# Substitutions in a minibinder against a Nitrososphaera Roadblock/LAMTOR2 protein

The target was a Roadblock/LAMTOR2 domain-containing protein from Nitrososphaera.

Target sequence: MLADTLLKEIMDANEHVVAALFIEDGQLTIWRGRDDVALPPENKVKDLLFQRLLINALLSAKKEYTGKLHFDLTRYDLIDMVHFGWVRAEKEVILLIIMLKSTNVLAEIEKFQTLISQWKSLSDV

Starting binder sequence: MKKYTEEELEIVKKMGKALKKLAKNYKRYRDGGDKDEATEAYKEMSKLVKELVALFLELEKKQAER

Co-folded model of the target and the binder:
Amino acid sequence: MLADTLLKEIMDANEHVVAALFIEDGQLTIWRGRDDVALPPENKVKDLLFQRLLINALLSAKKEYTGKLHFDLTRYDLIDMVHFGWVRAEKEVILLIIMLKSTNVLAEIEKFQTLISQWKSLSDV
Amino acid sequence: MKKYTEEELEIVKKMGKALKKLAKNYKRYRDGGDKDEATEAYKEMSKLVKELVALFLELEKKQAER
Repeated sequence: MLADTLLKEIMDANEHVVAALFIEDGQLTIWRGRDDVALPPENKVKDLLFQRLLINALLSAKKEYTGKLHFDLTRYDLIDMVHFGWVRAEKEVILLIIMLKSTNVLAEIEKFQTLISQWKSLSDV
Repeated sequence: MKKYTEEELEIVKKMGKALKKLAKNYKRYRDGGDKDEATEAYKEMSKLVKELVALFLELEKKQAER
């Protein structure tokens, strides 16, 4: 299953999503955004991904106590950033969703998790 | 200011070596023009970040035991 199909479904499912980035082993594979959304410079994206390595390692340091990290949500004044991570075919996959804030963001995250799970199920074949 | 024990100093030395390797691979990741080189650097950074967190937790544990 193509990564672009997943990004299209995420963008179509939620009007608050501004951009979605699909990243494999620290390299941006594909992204989608609303009209007039520009991707930040490549080095800015790489700096963000380095920050995510540090944050993920810290959040996962007590895995025997907390269990697996499923997602994280970082809320800013203007946007929410939702971060999913998994391993597929020996590659680290990161899905980063940038969205406008909404009052029901946890329900929206659950829908994204469902879309991701469905996409993974079709791709395992 | 606490003094480090010899065991703690060894952990700190390992952290320093890992930080040097991390800085080298971060430069490779950001500055590399080759996709395969950048991917390799990213994988190495991921390993080194996990190592640094583990060393920090080990240091914290050793300090708590005394």

All structures and changes in binding described here were computed, and none was measured.

## The surface around the target's Gly26 and Lys46

The first candidate carried Y29W+Y42M, and the modelled interface deteriorated sharply from that of the starting design. The binder's Tyr29 had lain against the target's Gly26 and Lys46, hydrogen bonding to both, while Tyr42 had covered the target's Asp25, Gly26 and Leu53 and hydrogen bonded to Glu92. With both tyrosines replaced, the binder could not be placed reliably.

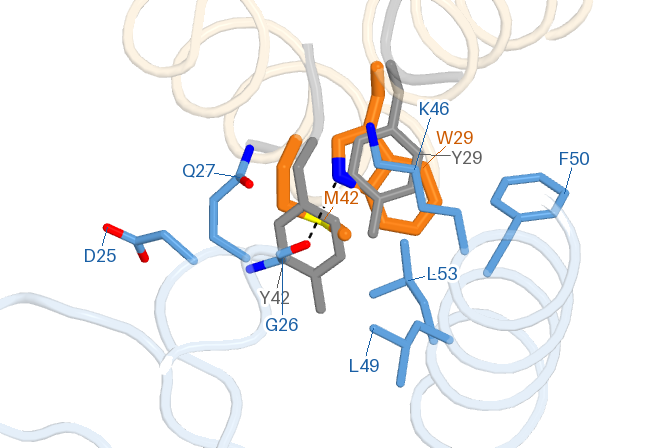
Y29W+Y42M near the target's Gly26, Lys46 and Leu53, with old side chains in gray, new ones in orange and target residues in blue. The close-ups each come from a single predicted structure, whose polar contacts are dashed; only those that persist from model to model count as bonds in the text.

R30Y+S46R left the modelled interface essentially unchanged and was not kept. The binder's Tyr30 still touched the target's Asn43 but lacked the arginine's salt bridge to Asp47. The new Arg46 paired with the target's Asp25 and Glu92, while the binder's Lys43 lost its bridge to Asp25. Gains and losses may have cancelled.

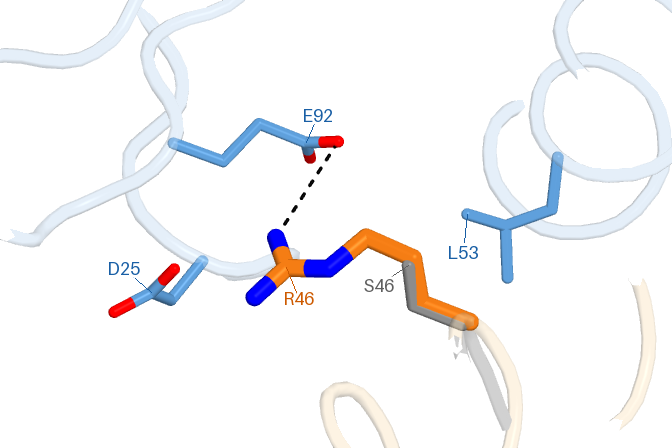
S46R beside the target's Asp25, Leu53 and Glu92.

With A38E+E40A, the modelled interface improved, and this candidate became the working design. The binder's Ala38 had only grazed the target's Gln27 and Lys46. Glutamate reached both, forming a hydrogen bond and a salt bridge respectively, which probably outweighed its closeness to the target's like-charged Glu42. Binder position 40 made no steady contact in either form, although its contribution was not isolated.

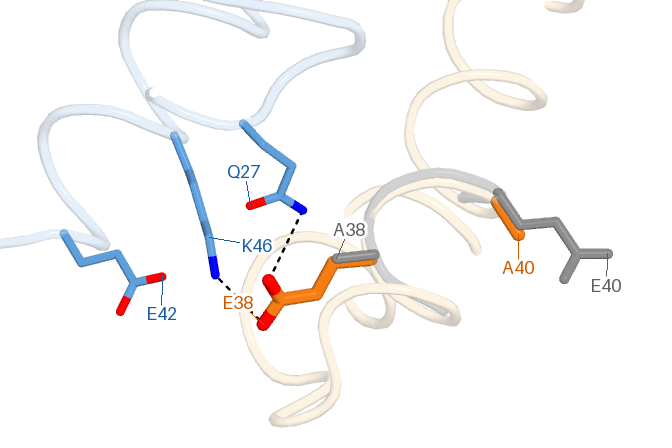
A38E+E40A with the target's Gln27, Glu42 and Lys46.

Y42W+V53A improved the modelled interface and was carried forward. The binder's Trp42 kept the tyrosine's contacts with the target's Asp25, Gly26 and Leu53, extended its larger ring to Leu49 and Ile94, and hydrogen bonded to Glu92. Ala53 met the target's Ala57 and Leu58 as valine had, and the binder's Val49 gained contact with the target's Leu53 and Ala57. The smaller side chain may have let the helices settle closer.

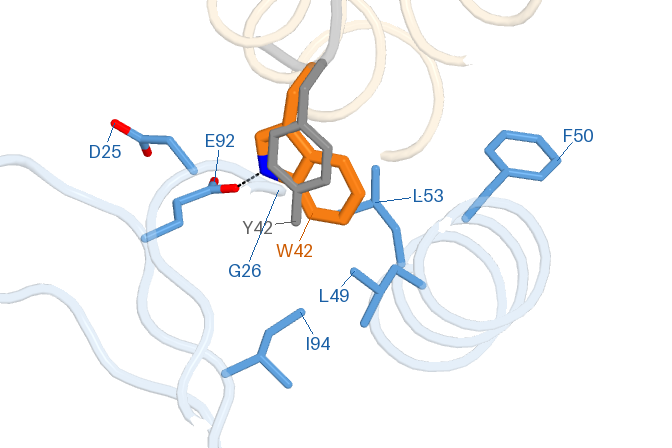
Y42W among the target's Asp25, Gly26, Leu49, Leu53, Glu92 and Ile94.

A large deterioration of the modelled interface followed W42R+K50M. The binder's Arg42 formed a salt bridge with the target's Glu92 and a hydrogen bond to the backbone of Leu49, but did not reach Ile94. Met50 lost the lysine's bridge to Glu92, and the binder's Ser46 lost its contacts with Leu53 and Glu92. A charged chain was probably a poor replacement for a broad ring on this partly hydrophobic surface.

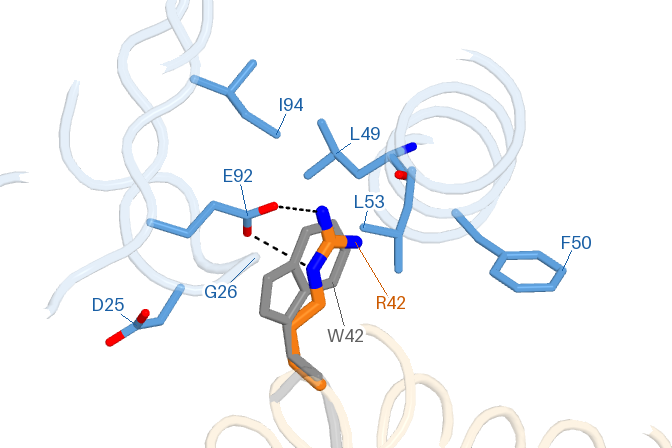
W42R near the target's Leu49, Leu53, Glu92 and Ile94.

## The target's helical face and its acidic neighbours

Y26F+K43R+L57V gave an improved modelled interface and became the working design. The binder's Phe26 stayed against the target's Phe50 without the tyrosine's hydrogen bond to Asp47. Arg43 preserved the salt bridge to the target's Asp25, and Val57 the contacts with Ala61 and Lys62. The binder's Lys50 lost its bridge to Glu92. These contacts did not explain the gain.

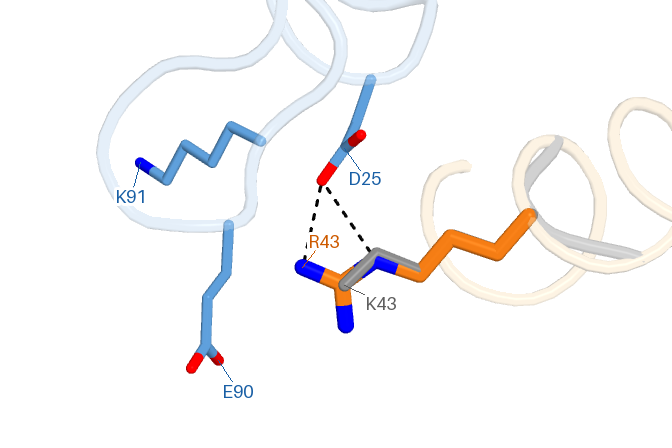
K43R beside the target's Asp25, Glu90 and Lys91.

The modelled interface deteriorated greatly with R30N+K35N+M45F, for which no dependable binding arrangement emerged. The binder's Arg30 had paired with the target's Asp47, Met45 had rested on Phe50, and Lys35 had only brushed Gln27. A lost charge pair and a rigid ring crowding Phe50 were both plausible causes.

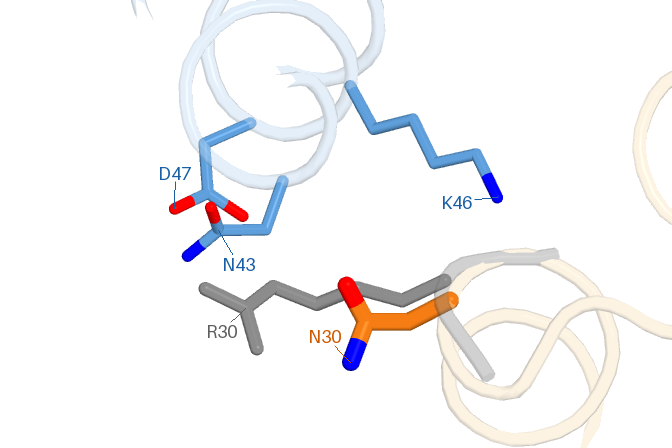
R30N near the target's Asn43, Lys46 and Asp47.

F26I+R30M caused the modelled interface to deteriorate. The binder's Ile26 still met the target's Phe50. Met30 lay against the target's Lys46 and Asp47 but could form no salt bridge, and contact with Asn43 disappeared. A new bridge from the binder's Lys35 to the target's Glu42 apparently did not compensate.

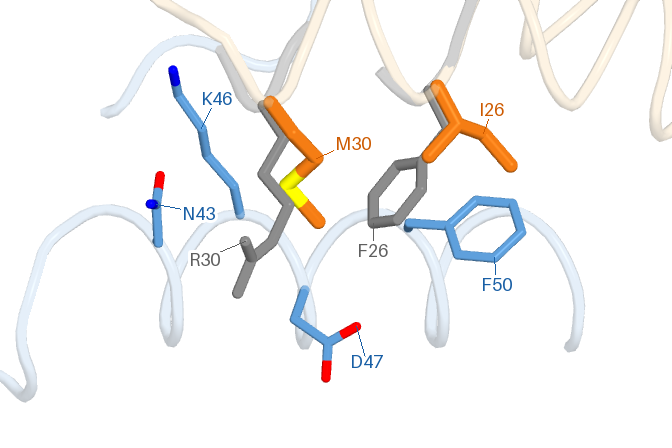
F26I+R30M with the target's Asn43, Lys46, Asp47 and Phe50.

For E38P+A53H, the modelled interface deteriorated severely. The binder's Pro38 gave up the glutamate's bonds to the target's Gln27 and Lys46, and may also have distorted its helix. His53 touched the target's Ala61 instead of Ala57 and Leu58. The binder's Ser46 and Val57 lost contact with the target's Leu53 and Lys62 respectively, suggesting that the helix had shifted.

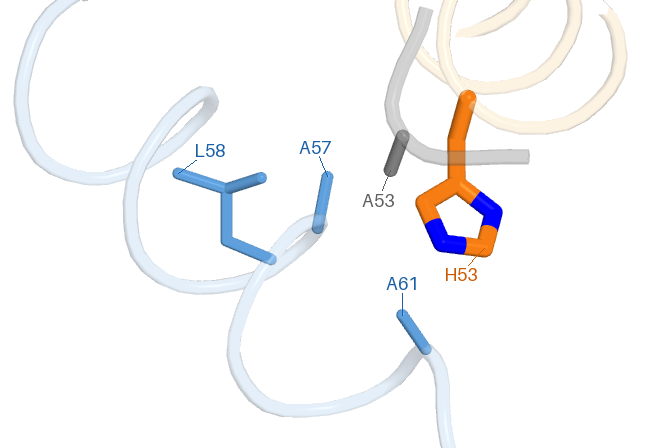
A53H beside the target's Ala57, Leu58 and Ala61.

## The rim and positions outside the contact surface

L9Q+T39I made no appreciable difference to the modelled interface, so the working design stayed. Binder position 9 had no lasting contact with the target before or after. Ile39 kept the threonine's contact with the target's Asp25 and added Gln27, but these polar partners probably offered little to a hydrophobic side chain.

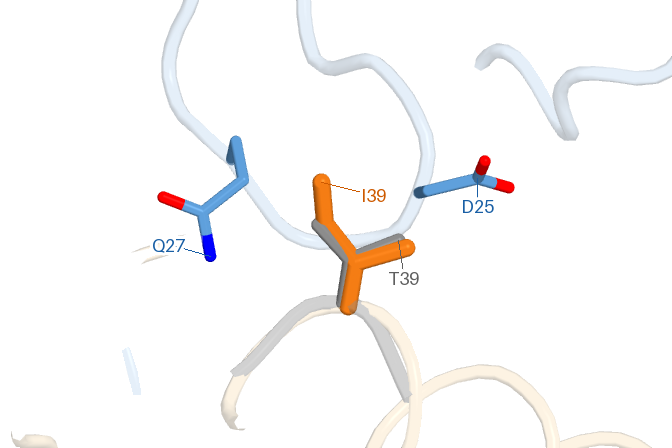
T39I next to the target's Asp25 and Gln27.

With E10A+L52I, the modelled interface held steady, and neither substitution was adopted. Neither binder position engaged the target consistently in either form. The binder's Phe26 gained a contact with the target's Asp47, to no evident benefit.

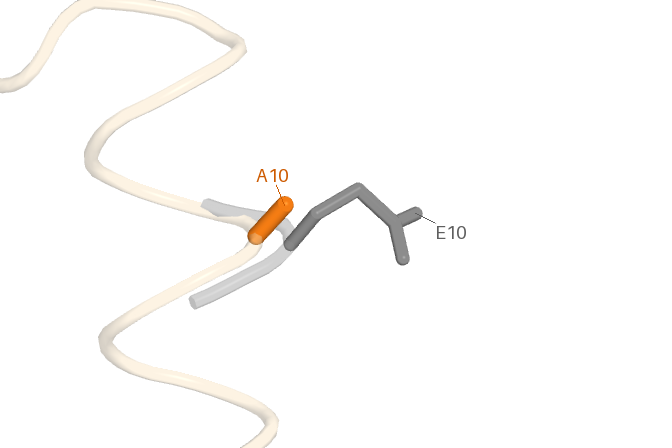
E10A, with no target residue close enough to be drawn.

## The target's hydrophobic patch and its borders

W42G+V49W produced a steep deterioration of the modelled interface, and the binder's position became uncertain. Glycine removed the ring that had spanned the target's Gly26, Leu49, Leu53 and Ile94. The binder's Val49 had fitted against the target's Leu53, Leu54 and Ala57, where tryptophan may have been too large.

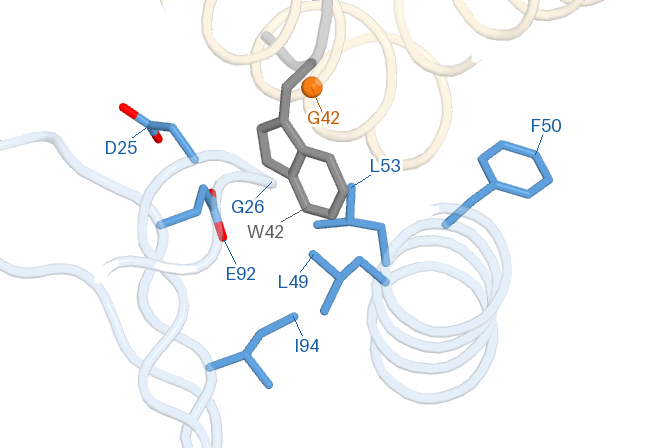
W42G near the target's Gly26, Leu49, Leu53 and Ile94.

With Y29P+K50L, the modelled interface deteriorated drastically and no trustworthy complex was obtained. Proline could not reproduce the hydrogen bond from the binder's Tyr29 to the backbone of the target's Gly26, and probably disrupted the binder's first helix. The binder's Lys50 had been only marginally in touch with the target's Ala57 and Glu92, making position 29 the likelier cause.

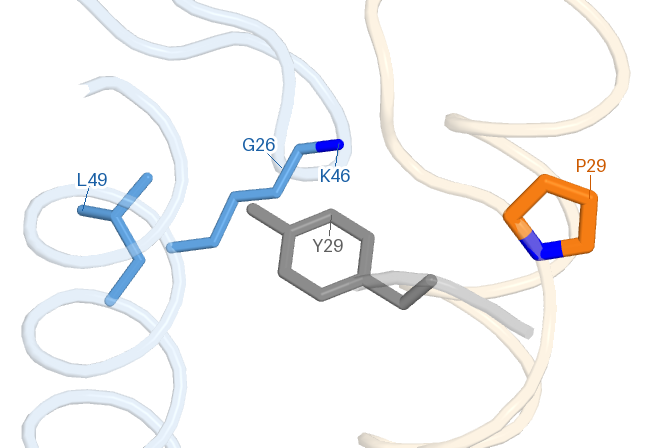
Y29P laid onto the earlier design's pose, near the target's Gly26, Lys46 and Leu49.

The modelled interface deteriorated markedly under A53Y+V57L. The binder's Tyr53 touched the target's Leu58 and Ala61 but no longer Ala57, and Leu57 lost the valine's contacts with Ala61 and Lys62. The binder's Ser46 left the target's Leu53, and Glu60 lost its salt bridge to Lys62. Added bulk seemed to prop this end of the helix away from the target.

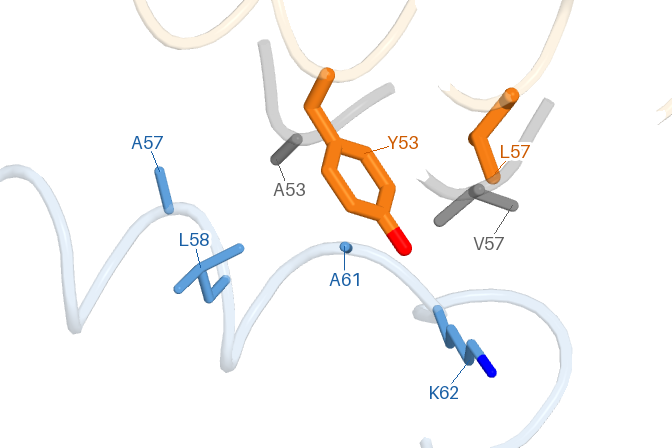
A53Y+V57L facing the target's Ala57, Leu58, Ala61 and Lys62.

Y29W+A53M led to a large deterioration of the modelled interface. The binder's Trp29 retained the tyrosine's hydrogen bonds and added contact with the target's Leu49, while Met53 still met Ala57 and Leu58. The binder's Lys35 and Lys50 gained polar links to the target's Gln27 and Glu92, so the contacts hardly explained the outcome. However, the binder's Ser46 lost the target's Leu53, as it had with histidine or tyrosine at binder position 53, which hinted at crowding.

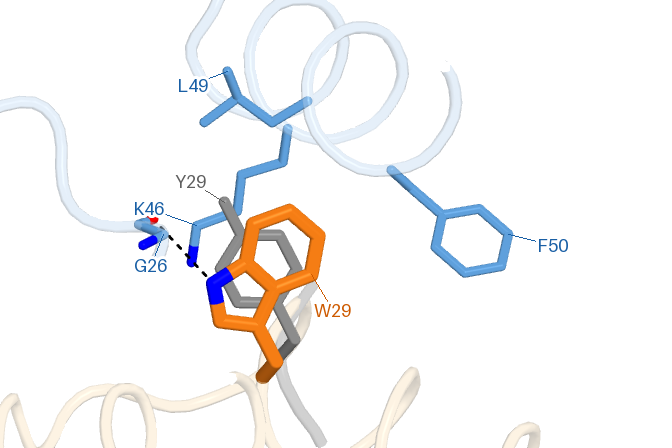
Y29W with the target's Gly26, Lys46, Leu49 and Phe50.

W42Y+E60Q brought a deterioration of the modelled interface. The binder's Tyr42 hydrogen bonded to the target's Glu92 but fell short of Leu49 and Ile94. Neutral Gln60 lost the salt bridge to the target's Lys62. Either loss could have mattered, despite a new bridge from the binder's Lys35 to the target's Glu42.

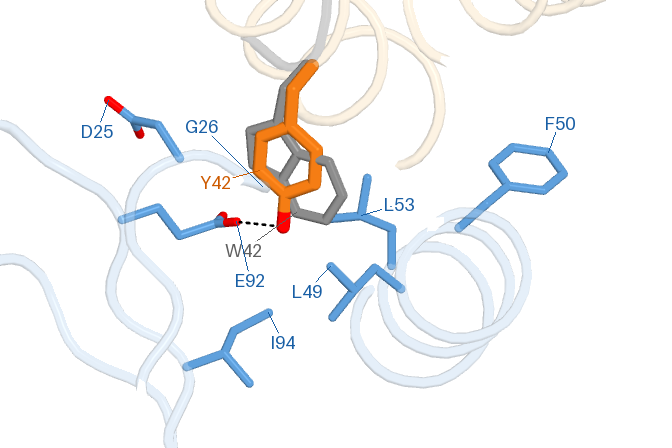
W42Y among the target's Asp25, Gly26, Leu49, Leu53, Glu92 and Ile94.

## The target's Asp47 and Asp25

With G16E+R30Y, the modelled interface deteriorated. Binder position 16 had no steady target contact either way, and Tyr30 touched the target's Asn43 without pairing with Asp47. The binder's Lys50 regained its bridge to the target's Glu92. R30Y had been neutral alongside S46R, so Arg46 may have offset its cost there, though an indirect effect of G16E remained possible.

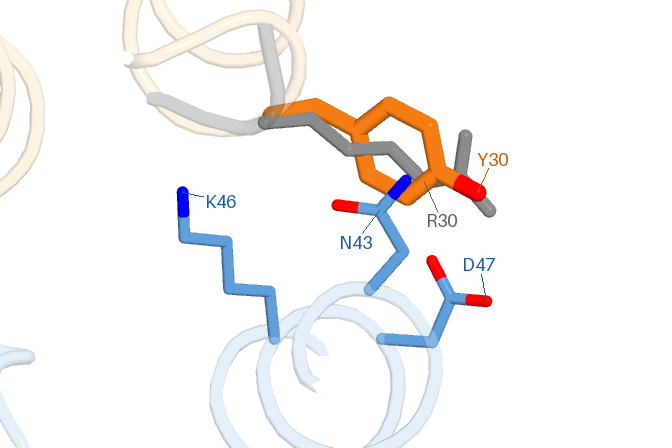
R30Y beside the target's Asn43, Lys46 and Asp47.

K35F+R43F+E60D made the modelled interface deteriorate. The binder's Phe35 lay more fully against the target's Gln27 than lysine had, but Phe43 and Asp60 made no persistent contacts. The salt bridges to the target's Asp25 and Lys62 were thus gone, the latter perhaps because aspartate was too short.

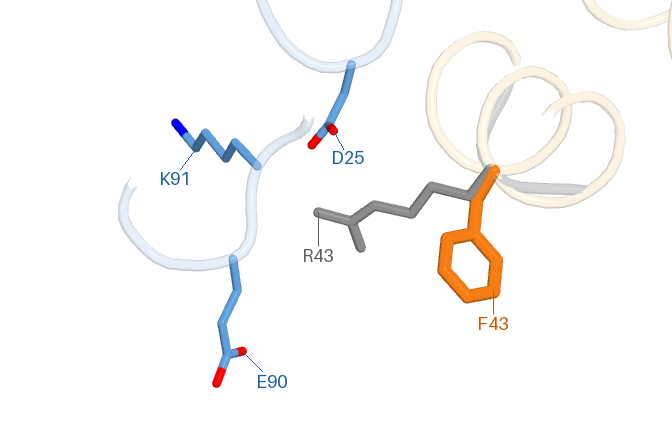
R43F near the target's Asp25, Glu90 and Lys91.

For E38H+R43Y, the deterioration of the modelled interface was large. The binder's His38 hydrogen bonded to the target's Lys46 but lost Gln27. Tyr43 hydrogen bonded to the target's Asp25 and the backbone of Glu90, and touched Glu92. At both positions, hydrogen bonds replaced a salt bridge and apparently could not match it.

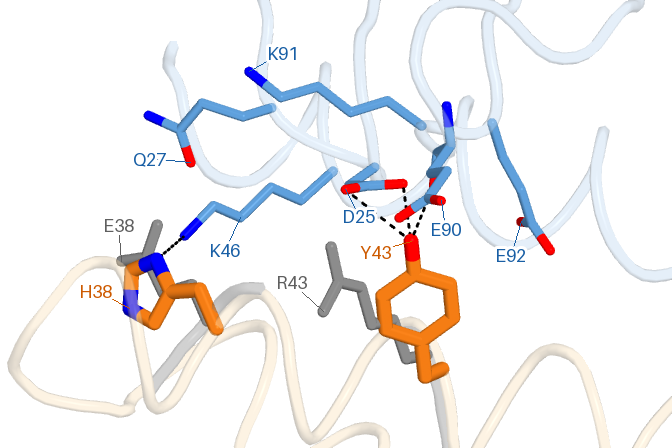
E38H+R43Y with the target's Asp25, Gln27, Lys46, Glu90 and Glu92.

## The resulting design and the target's preferences

The best design carried Y26F+A38E+E40A+Y42W+K43R+V53A+L57V. Its modelled interface was greatly improved over the start and was predicted with confidence.

Final binder sequence: MKKYTEEELEIVKKMGKALKKLAKNFKRYRDGGDKDEETAAWREMSKLVKELAALFVELEKKQAER

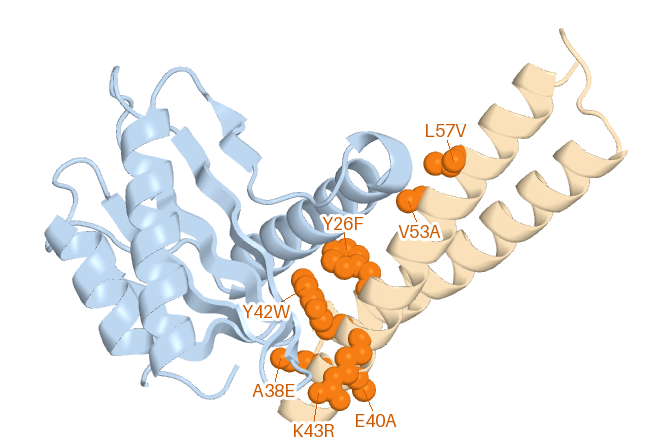
The whole final complex, with the target in pale blue, the binder in pale orange and side chains that differ from the start as orange spheres.

Because substitutions were always combined, preferences at single positions remained inferences. The predictions favored a broad aromatic at binder position 42, preferably tryptophan, reaching the target's Leu49, Leu53 and Ile94 and hydrogen bonding to Glu92. They also favored keeping the binder's Tyr29 against the target's Gly26 and Lys46, and the hydrophobic Leu22, Phe26 and Met45 around the target's Phe50. Along the target's helix from Leu53 to Ala61, compact binder side chains fared best: Val49, Ala53 and Val57.

Around this core, the predictions favored complementary charges, with the binder's Arg30 facing Asp47, Glu38 facing Lys46, Arg43 facing Asp25 and Glu60 facing Lys62. They generally disfavored neutralizing these pairs, replacing Trp42 or Tyr29, introducing proline into the helices, and adding bulk at binder position 49 or 53.